The site on this putative quinol monooxygenase from Mammaliicoccus sciuri posed a problem of mixed chemistry. Aromatic and aliphatic side chains lay among acidic and basic ones, across helices, strands and loops, so a nanobody had to cover nonpolar surface while accommodating the charges beside it. All structures and binding effects described here are predictions from modeling, and none was measured.

Target sequence: MVEKDYVYCTAIIKSTNKVDYDQLIDIFKELEKNTSEEEGCISFQVIPMLKEKGTIALWEVWKDKEAFYKHHSFSHTIRIAEQKLTEVIVFESSVKLEI

Starting nanobody: QVQLQESGGGLVQAGGSLRLSCAASGNLSGVFLRGWYRQAPGKEREFVAGILLDDTAFYADSVKGRFTISRDNAKNTVYLQMNSLKPEDTAVYYCAVFLFRRNSPNPFDYYWGQGTQVTVSS

In silico complex, binder last:
Amino acid sequence: MVEKDYVYCTAIIKSTNKVDYDQLIDIFKELEKNTSEEEGCISFQVIPMLKEKGTIALWEVWKDKEAFYKHHSFSHTIRIAEQKLTEVIVFESSVKLEI
Amino acid sequence: QVQLQESGGGLVQAGGSLRLSCAASGNLSGVFLRGWYRQAPGKEREFVAGILLDDTAFYADSVKGRFTISRDNAKNTVYLQMNSLKPEDTAVYYCAVFLFRRNSPNPFDYYWGQGTQVTVSS
């Protein structure tokens, strides 16, 4: 049995109010589905937080740093990022991701 | 800011080859991935190839074995060698850089070049 040395990432993101909160959740649930299909994605969960605060929690588990970095190159990720629908309030990771 | 300039596009017969170049300038701190994308008329932009800081390269299935991404760090330039070109490779090709800056409200950011046309005739 080989121990897994996964990369864990946690984020709290906040709506920029370009779309309403319910629509934002629908968009991010589609991202959740597409991201979960990536080869190196162990888990990618979109967790709606309090609607009045406009926040979403992201819980991410990646096979390795390479999988985490490649995630940002995929069309389903870029398509969402280009819309500037959220800003990151908190980002933490279980390993150093500094370049 | 980051500026990207593609070159090397053109018209080529099916089965032929082209080499694209992308020179980068400006503030490159935090860059973790350089890539190539393409967009045919009426279609969404799609990933073609990427290269990480440790030179690990990865490719879309449709180009594996035919295209090779590489870089020259001294010139801040990435290349896409495209061999065995097919008419379905016809598109505008864009280079991109992806950056990570932990203490930003947008810690993951990216820049695109203006694109270079590749046309593969049958």
């Amino acid at each position: 049995m080989v121990e897994k040395d996964y990369v864990y990432c946690t984020a709290i993101i906040k709506s920029t109010n370009k779309v309403d909160y319910d629509q934002l959740i629908d968009i991010f649930k589609e991202l959740e589905k597409n991201t979960s299909e990536e080869e190196g994605c162990i888990s990618f969960q979109v967790i709606p937080m309090l609607k009045e605060k406009g926040t979403i929690a992201l819980w991410e588990v990646w096979k390795d740093k390479e999988a985490f970095y490649k995630h940002h190159s995929f069309s389903h990720t870029i398509r969402i990022a280009e819309q500037k629908l959220t800003e990151v309030i908190v980002f933490e990771s279980s390993v150093k991701l500094e370049i | 800011q980051v500026q990207l300039q593609e070159s090397g596009g053109g018209l080529v017969q099916a089965g032929g080859s082209l080499r694209l170049s992308c020179a980068a300038s400006g503030n490159l701190s935090g860059v973790f991935l350089r890539g190539w994308y393409r967009q045919a008329p009426g279609k969404e932009r799609e990933f073609v190839a990427g290269i990480l800081l440790d030179d690990t390269a990865f490719y879309a299935d449709s180009v594996k074995g035919r295209f090779t991404i590489s870089r020259d760090n001294a010139k801040n330039t990435v290349y896409l060698q495209m061999n065995s070109l097919k008419p379905e490779d016809t598109a505008v090709y864009y280079c991109a850089v992806f950056l990570f800056r932990r203490n930003s409200p947008n810690p993951f950011d990216y820049y695109w070049g203006q694109g270079t046309q590749v046309t593969v005739s049958s």

Residues are numbered sequentially along each chain, without an antibody numbering scheme. Every mutation was made in the nanobody, and each mutant was compared with the template, the best design up to that point.

## Mutant 1

The predicted outcome of Leu53→Arg + Pro105→Ala for target engagement was a loss. In CDR2, Arg53 kept leucine's contact with target Ile99. In CDR3, Pro105 had rested against target Glu87 and made a backbone hydrogen bond with Val88, whereas alanine only grazed Val88. Loosening this attachment to the strand may have contributed.

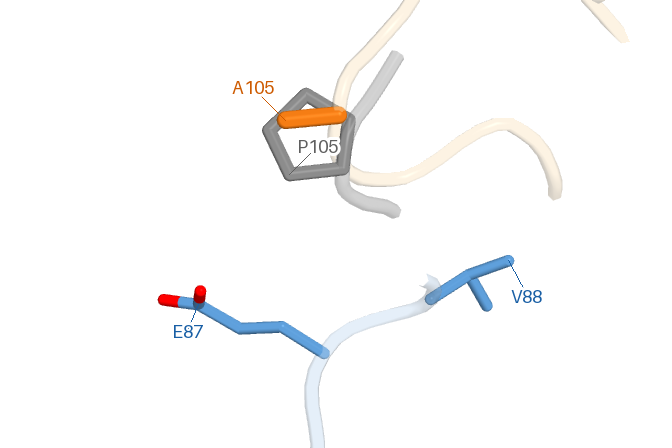
Pro105→Ala beside target Glu87 and Val88, with the old side chain gray, the new one orange and the target's residues blue. Only one of the repeated predictions is pictured each time, with dashes for its possible hydrogen bonds; a bond that most other predictions lack is treated as absent in the text.

## Mutant 2

Gly30→Trp + Phe98→Tyr greatly weakened predicted binding. Gly30 in CDR1 had scarcely reached target Ile99, while Phe98 in CDR3 had lain against target His72, Ser73 and Ile78. Both replacements added bulk, but no reliable complex emerged to show whether either caused crowding.

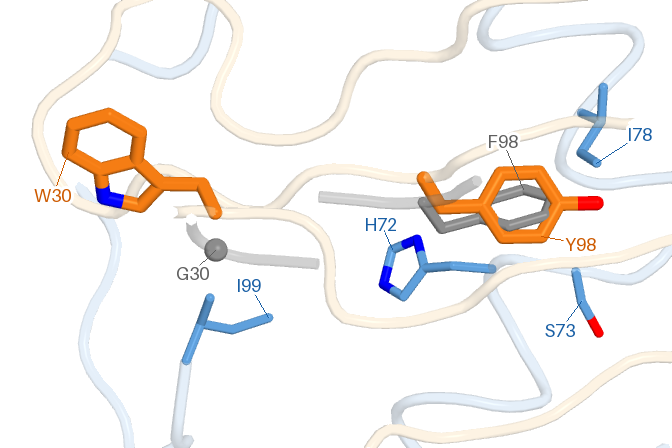
Gly30→Trp + Phe98→Tyr with target His72, Ser73, Ile78 and Ile99.

## Mutant 3

Against the template, Arg102→Val + Asp109→Thr was expected to bind far more weakly. These CDR3 positions had supplied a hydrogen bond to target Ser93 and a salt bridge to target Lys84, respectively. Both charges were removed, and the mutant could not be placed with confidence, leaving the cause unresolved.

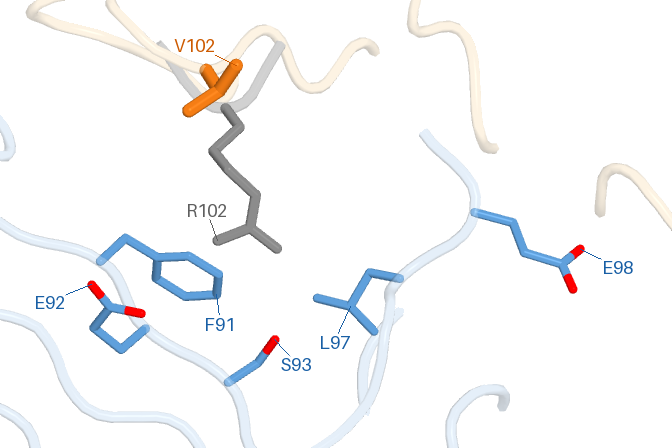
Arg102→Val near target Phe91, Ser93 and Glu98.

## Mutant 4

The computed effect of Pro105→Arg + Asn106→Tyr was an improvement. Arg105 preserved the backbone bond to target Val88 and added a salt bridge to Glu87. Asn106 had merely brushed target Thr86, but tyrosine lay against Lys84 and Glu87 and hydrogen-bonded to the latter. A cation and a hydroxyl-bearing ring plausibly complemented this acidic spot, although their contributions were not separated. This mutant became the template.

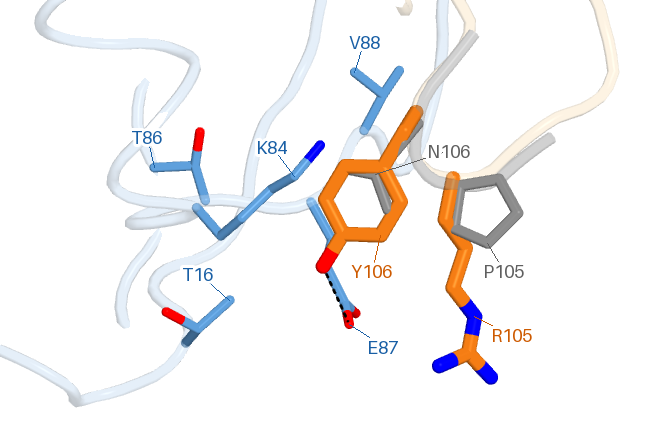
Pro105→Arg + Asn106→Tyr with target Lys84, Glu87 and Val88.

## Mutant 5

Arg102→His + Tyr106→Gln sharply reduced modeled binding. In the new template, Arg102 contacted target Phe91, hydrogen-bonded to Ser93 and paired with Glu98; the shorter, largely neutral histidine hardly reached that patch. Gln106 exchanged tyrosine's contacts for a hydrogen bond to the backbone of target Thr86, which seemed poor compensation.

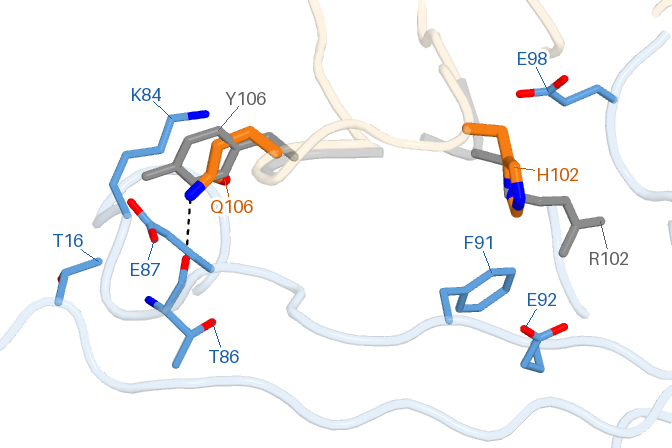
Arg102→His + Tyr106→Gln near target Lys84, Thr86, Glu87, Phe91 and Glu98.

## Mutant 6

Leu33→Gln + Phe100→Arg was predicted to bind more weakly than the template. Gln33 in CDR1 turned a packing contact with target Ser73 into a hydrogen bond. Phe100 in CDR3 had covered target Phe91, Leu97 and Glu98, but arginine only skimmed Ile99, and the nanobody shifted. A charged group probably suited that largely nonpolar patch poorly.

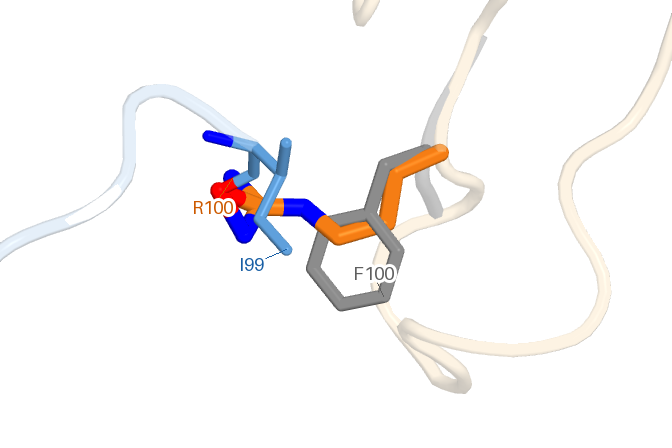
Phe100→Arg near target Ile99, with the old binder laid onto the new pose.

## Mutant 7

For Phe98→His + Tyr106→Asn, the predicted result was a large loss. His98 retained target Ser73 but gave up His72 and Ile78, while Asn106 lost the hydrogen bond to target Glu87 and made only glancing contacts. The smaller, more polar side chains apparently covered less of the surface.

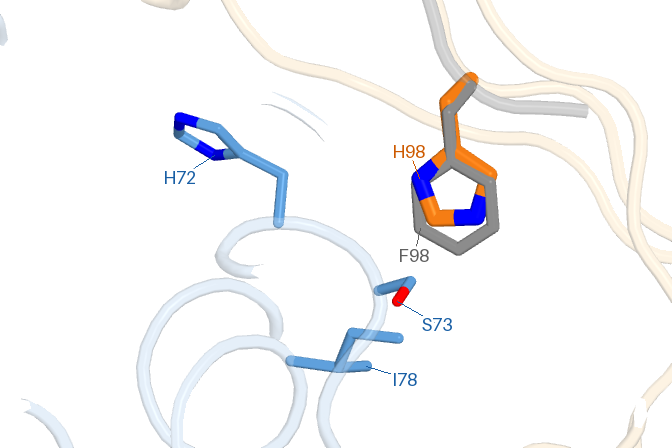
Phe98→His with target His72, Ser73 and Ile78.

## Mutant 8

Phe32→Tyr + Asp54→Phe strongly impaired computed binding. Phe32 in CDR1 had contacted target Tyr69, His72 and Ile99; tyrosine kept only Tyr69, perhaps because its hydroxyl fitted poorly. In CDR2, Phe54 removed a negative charge close to target Glu66 but found no stable contact of its own.

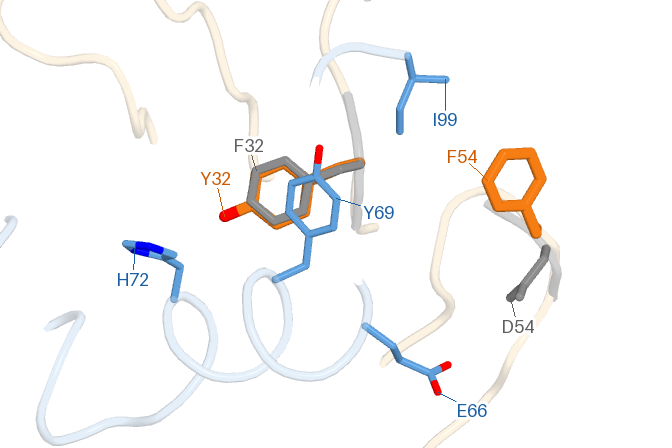
Phe32→Tyr + Asp54→Phe with target Glu66, Tyr69, His72 and Ile99.

## Mutant 9

Compared with the template, Phe98→Pro + Phe108→Lys was the weaker predicted binder. Pro98 made no lasting contact. Phe108 in CDR3 had nestled among target Phe68, His72 and Phe91, whereas Lys108 offered only a backbone hydrogen bond to target Lys84. The nanobody moved, possibly because two aromatic supports had gone at once.

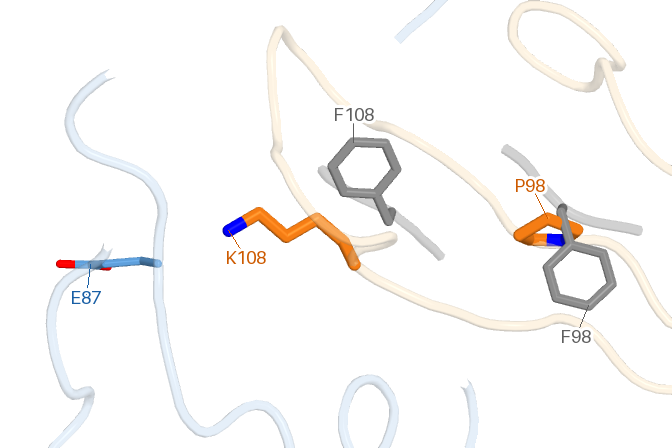
Phe98→Pro + Phe108→Lys near target Glu87, with the old binder laid onto the new pose.

## Mutant 10

The modeled outcome of Arg105→Ala + Phe108→Leu was a severe loss. Alanine could not reproduce the salt bridge to target Glu87, and leucine lacked the flat ring that had met target Phe68, His72 and Phe91. With no dependable structure for the mutant, these explanations remained inferences.

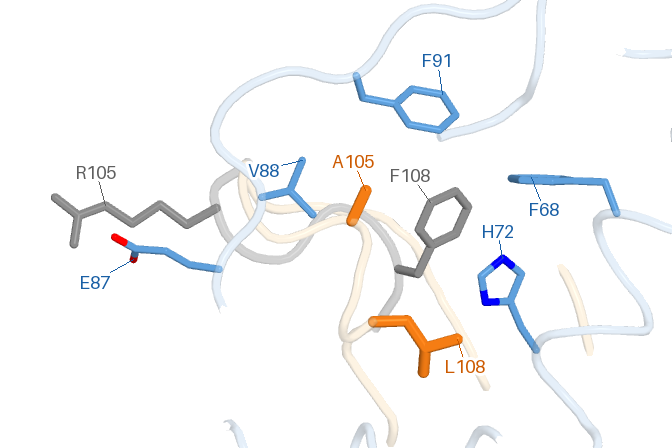
Arg105→Ala + Phe108→Leu with target Phe68, His72, Glu87, Val88 and Phe91.

## Mutant 11

Thr56→Arg + Arg105→His weakened predicted binding. In CDR2, Arg56 converted a hydrogen bond with target Glu66 into a salt bridge. The binding geometry changed, however, and His105 left target Glu87 and Val88 for Glu60, Phe68, His72 and Phe91. The new contacts seemingly did not repay those abandoned, including the salt bridge from framework Arg45 to target Glu82.

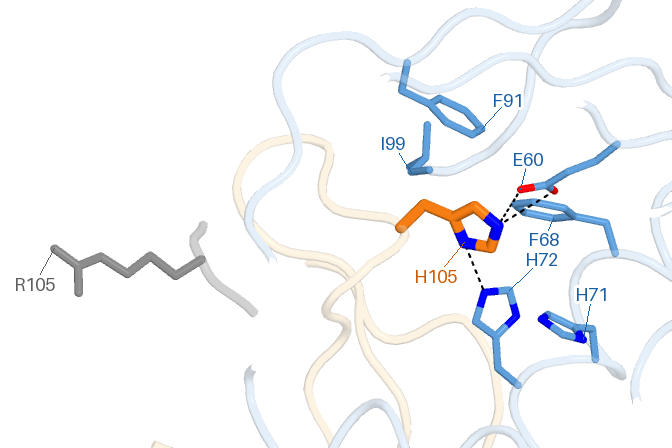
Arg105→His near target Glu60, Phe68, His72 and Phe91, with the old binder laid onto the new pose.

## Mutant 12

Ser104→Leu + Arg105→Phe was expected to bind much less tightly than the template. Ser104 in CDR3 had only lightly touched target Val88, while Arg105 had paired with Glu87. Two hydrophobic side chains offered that carboxylate no partner, a possible explanation, though the mutant's placement was too uncertain to check it.

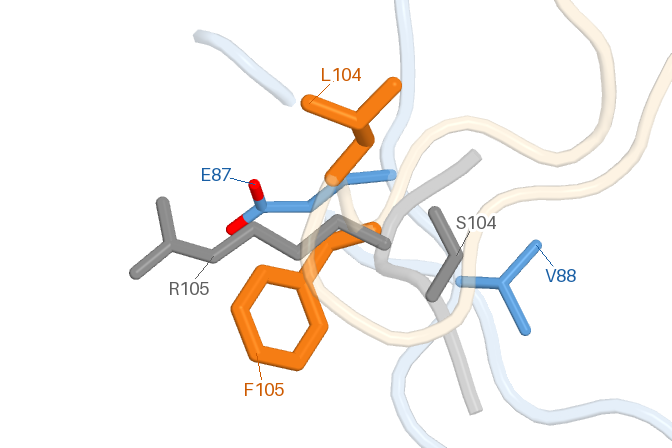
Ser104→Leu + Arg105→Phe beside target Glu87 and Val88.

## Mutant 13

Leu53→Thr + Phe58→Tyr brought a predicted gain in target engagement. Thr53 still contacted target Ile99. Also in CDR2, Tyr58 kept the ring against target Lys70 and hydrogen-bonded to Ser73, where phenylalanine had only packed. That bond may have helped, although neither mutation was tested alone. The pair became the template despite losing the salt bridge from nanobody Asp109 to target Lys84.

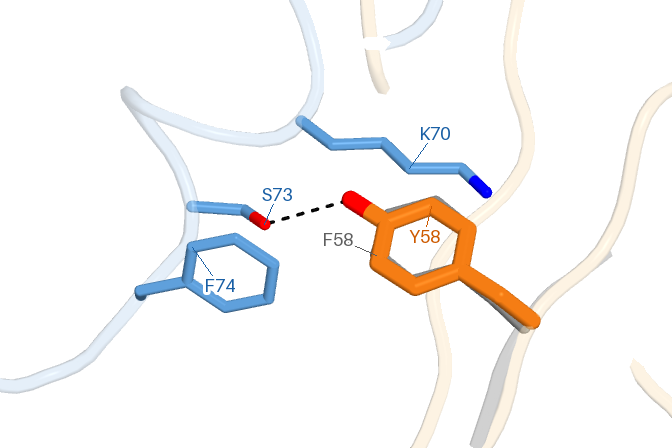
Phe58→Tyr with target Lys70, Ser73 and Phe74.

## Mutant 14

Tyr58→Arg + Arg105→Ile greatly diminished computed binding. The first mutation put a positive charge where a ring had lain against target Lys70, and the second removed a partner of target Glu87. Both were plausible electrostatic penalties, but no trustworthy binding geometry was obtained.

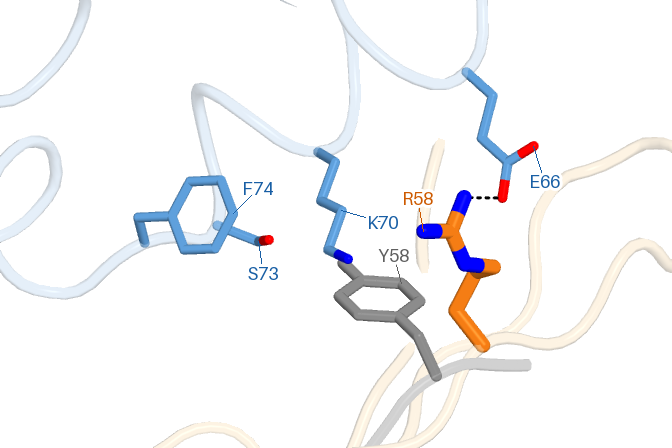
Tyr58→Arg near target Glu66, Lys70, Ser73 and Phe74.

## Mutant 15

Against the template, Leu33→Gly + Asp54→Ser was predicted to bind more tightly. Gly33 surrendered the contact with target Ser73, while Ser54 replaced a like-charge encounter with target Glu66 by a hydrogen bond. Since Phe54 had also removed the charge in a weaker mutant, a small hydrogen-bond donor may have mattered, though Gly33 could share the credit. Framework contacts with target Phe74, Ser75 and Arg79 appeared as nanobody Phe98 and Phe100 lost some packing. This mutant became the template.

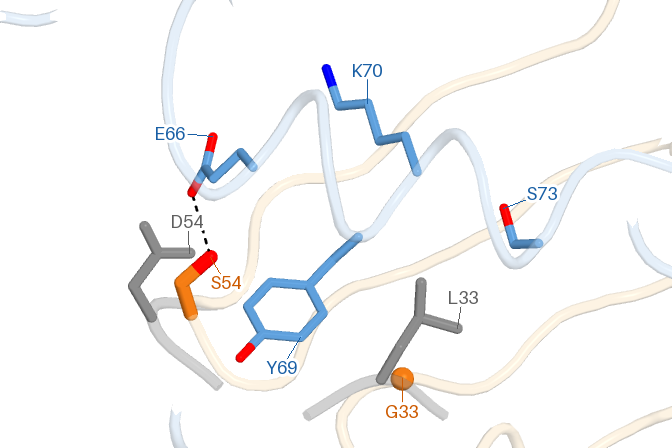
Leu33→Gly + Asp54→Ser with target Glu66, Tyr69, Lys70 and Ser73.

## Mutant 16

The predicted consequence of Tyr106→Leu + Tyr110→Trp was a large loss. Leu106 lost the contacts with target Glu87 and only grazed Lys84 and Val88. In CDR3, Tyr110 had hydrogen-bonded to the backbone of target His72; tryptophan gave up that bond and lay against Ile78, Ala81 and Glu82. Nanobody Arg45 also lost its salt bridge to target Glu82. Added packing apparently could not replace these polar interactions.

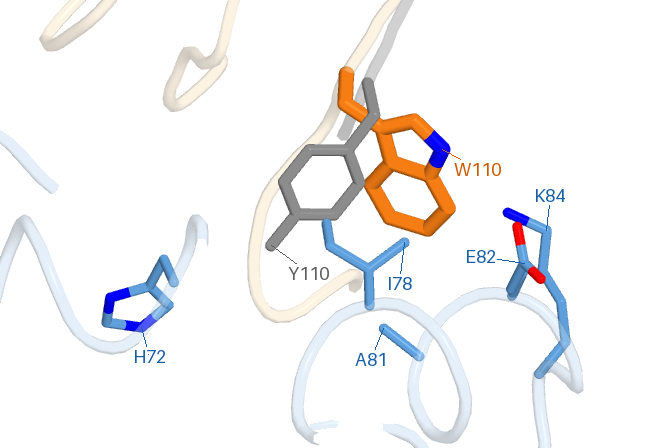
Tyr110→Trp with target His72, Ile78, Ala81 and Glu82.

## What the target favored

The best design was mutant 15, whose modeled complex was confident and whose predicted binding far exceeded that of the start. It carried Leu33→Gly + Leu53→Thr + Asp54→Ser + Phe58→Tyr + Pro105→Arg + Asn106→Tyr.

Final nanobody: QVQLQESGGGLVQAGGSLRLSCAASGNLSGVFGRGWYRQAPGKEREFVAGILTSDTAYYADSVKGRFTISRDNAKNTVYLQMNSLKPEDTAVYYCAVFLFRRNSRYPFDYYWGQGTQVTVSS

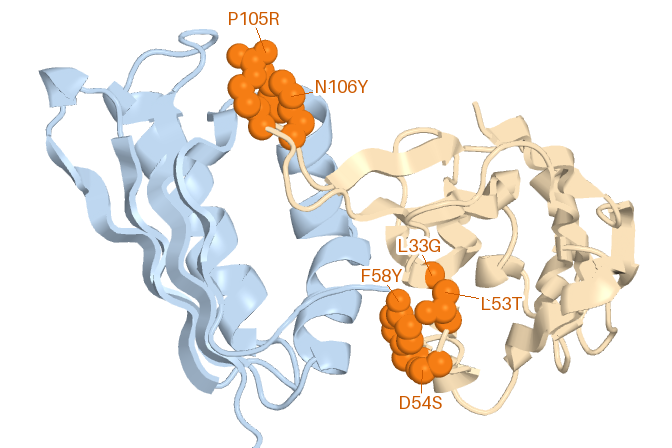
The final complex, with the target pale blue, the binder pale orange and the side chains that differ from the start shown as orange spheres.

Because mutations came in pairs, the preferences at individual positions remained inferences. The predictions favored an aromatic center, with nanobody Phe32, Phe98, Phe100 and Phe108 against target Phe68, Tyr69, His72, Ser73 and Leu97. Around it they favored matched polar groups: Arg105 and Tyr106 at target Glu87, small hydroxyl side chains at 54 and 56 facing target Glu66, Tyr58 at target Ser73, and Tyr110 at the target's His72 backbone. Nanobody Glu44 and Arg45 paired with target Arg79 and Glu82, and Tyr37 and Trp112 covered target Ile78, although these framework positions were never varied.

The changes to avoid, by the same predictions, were replacing the central phenylalanines, even with tyrosine, removing the arginine at 105 or the tyrosine at 106, and placing like charges beside target Glu66 or Lys70. A new hydrogen bond or salt bridge did not suffice when the mutant also gave up established contacts.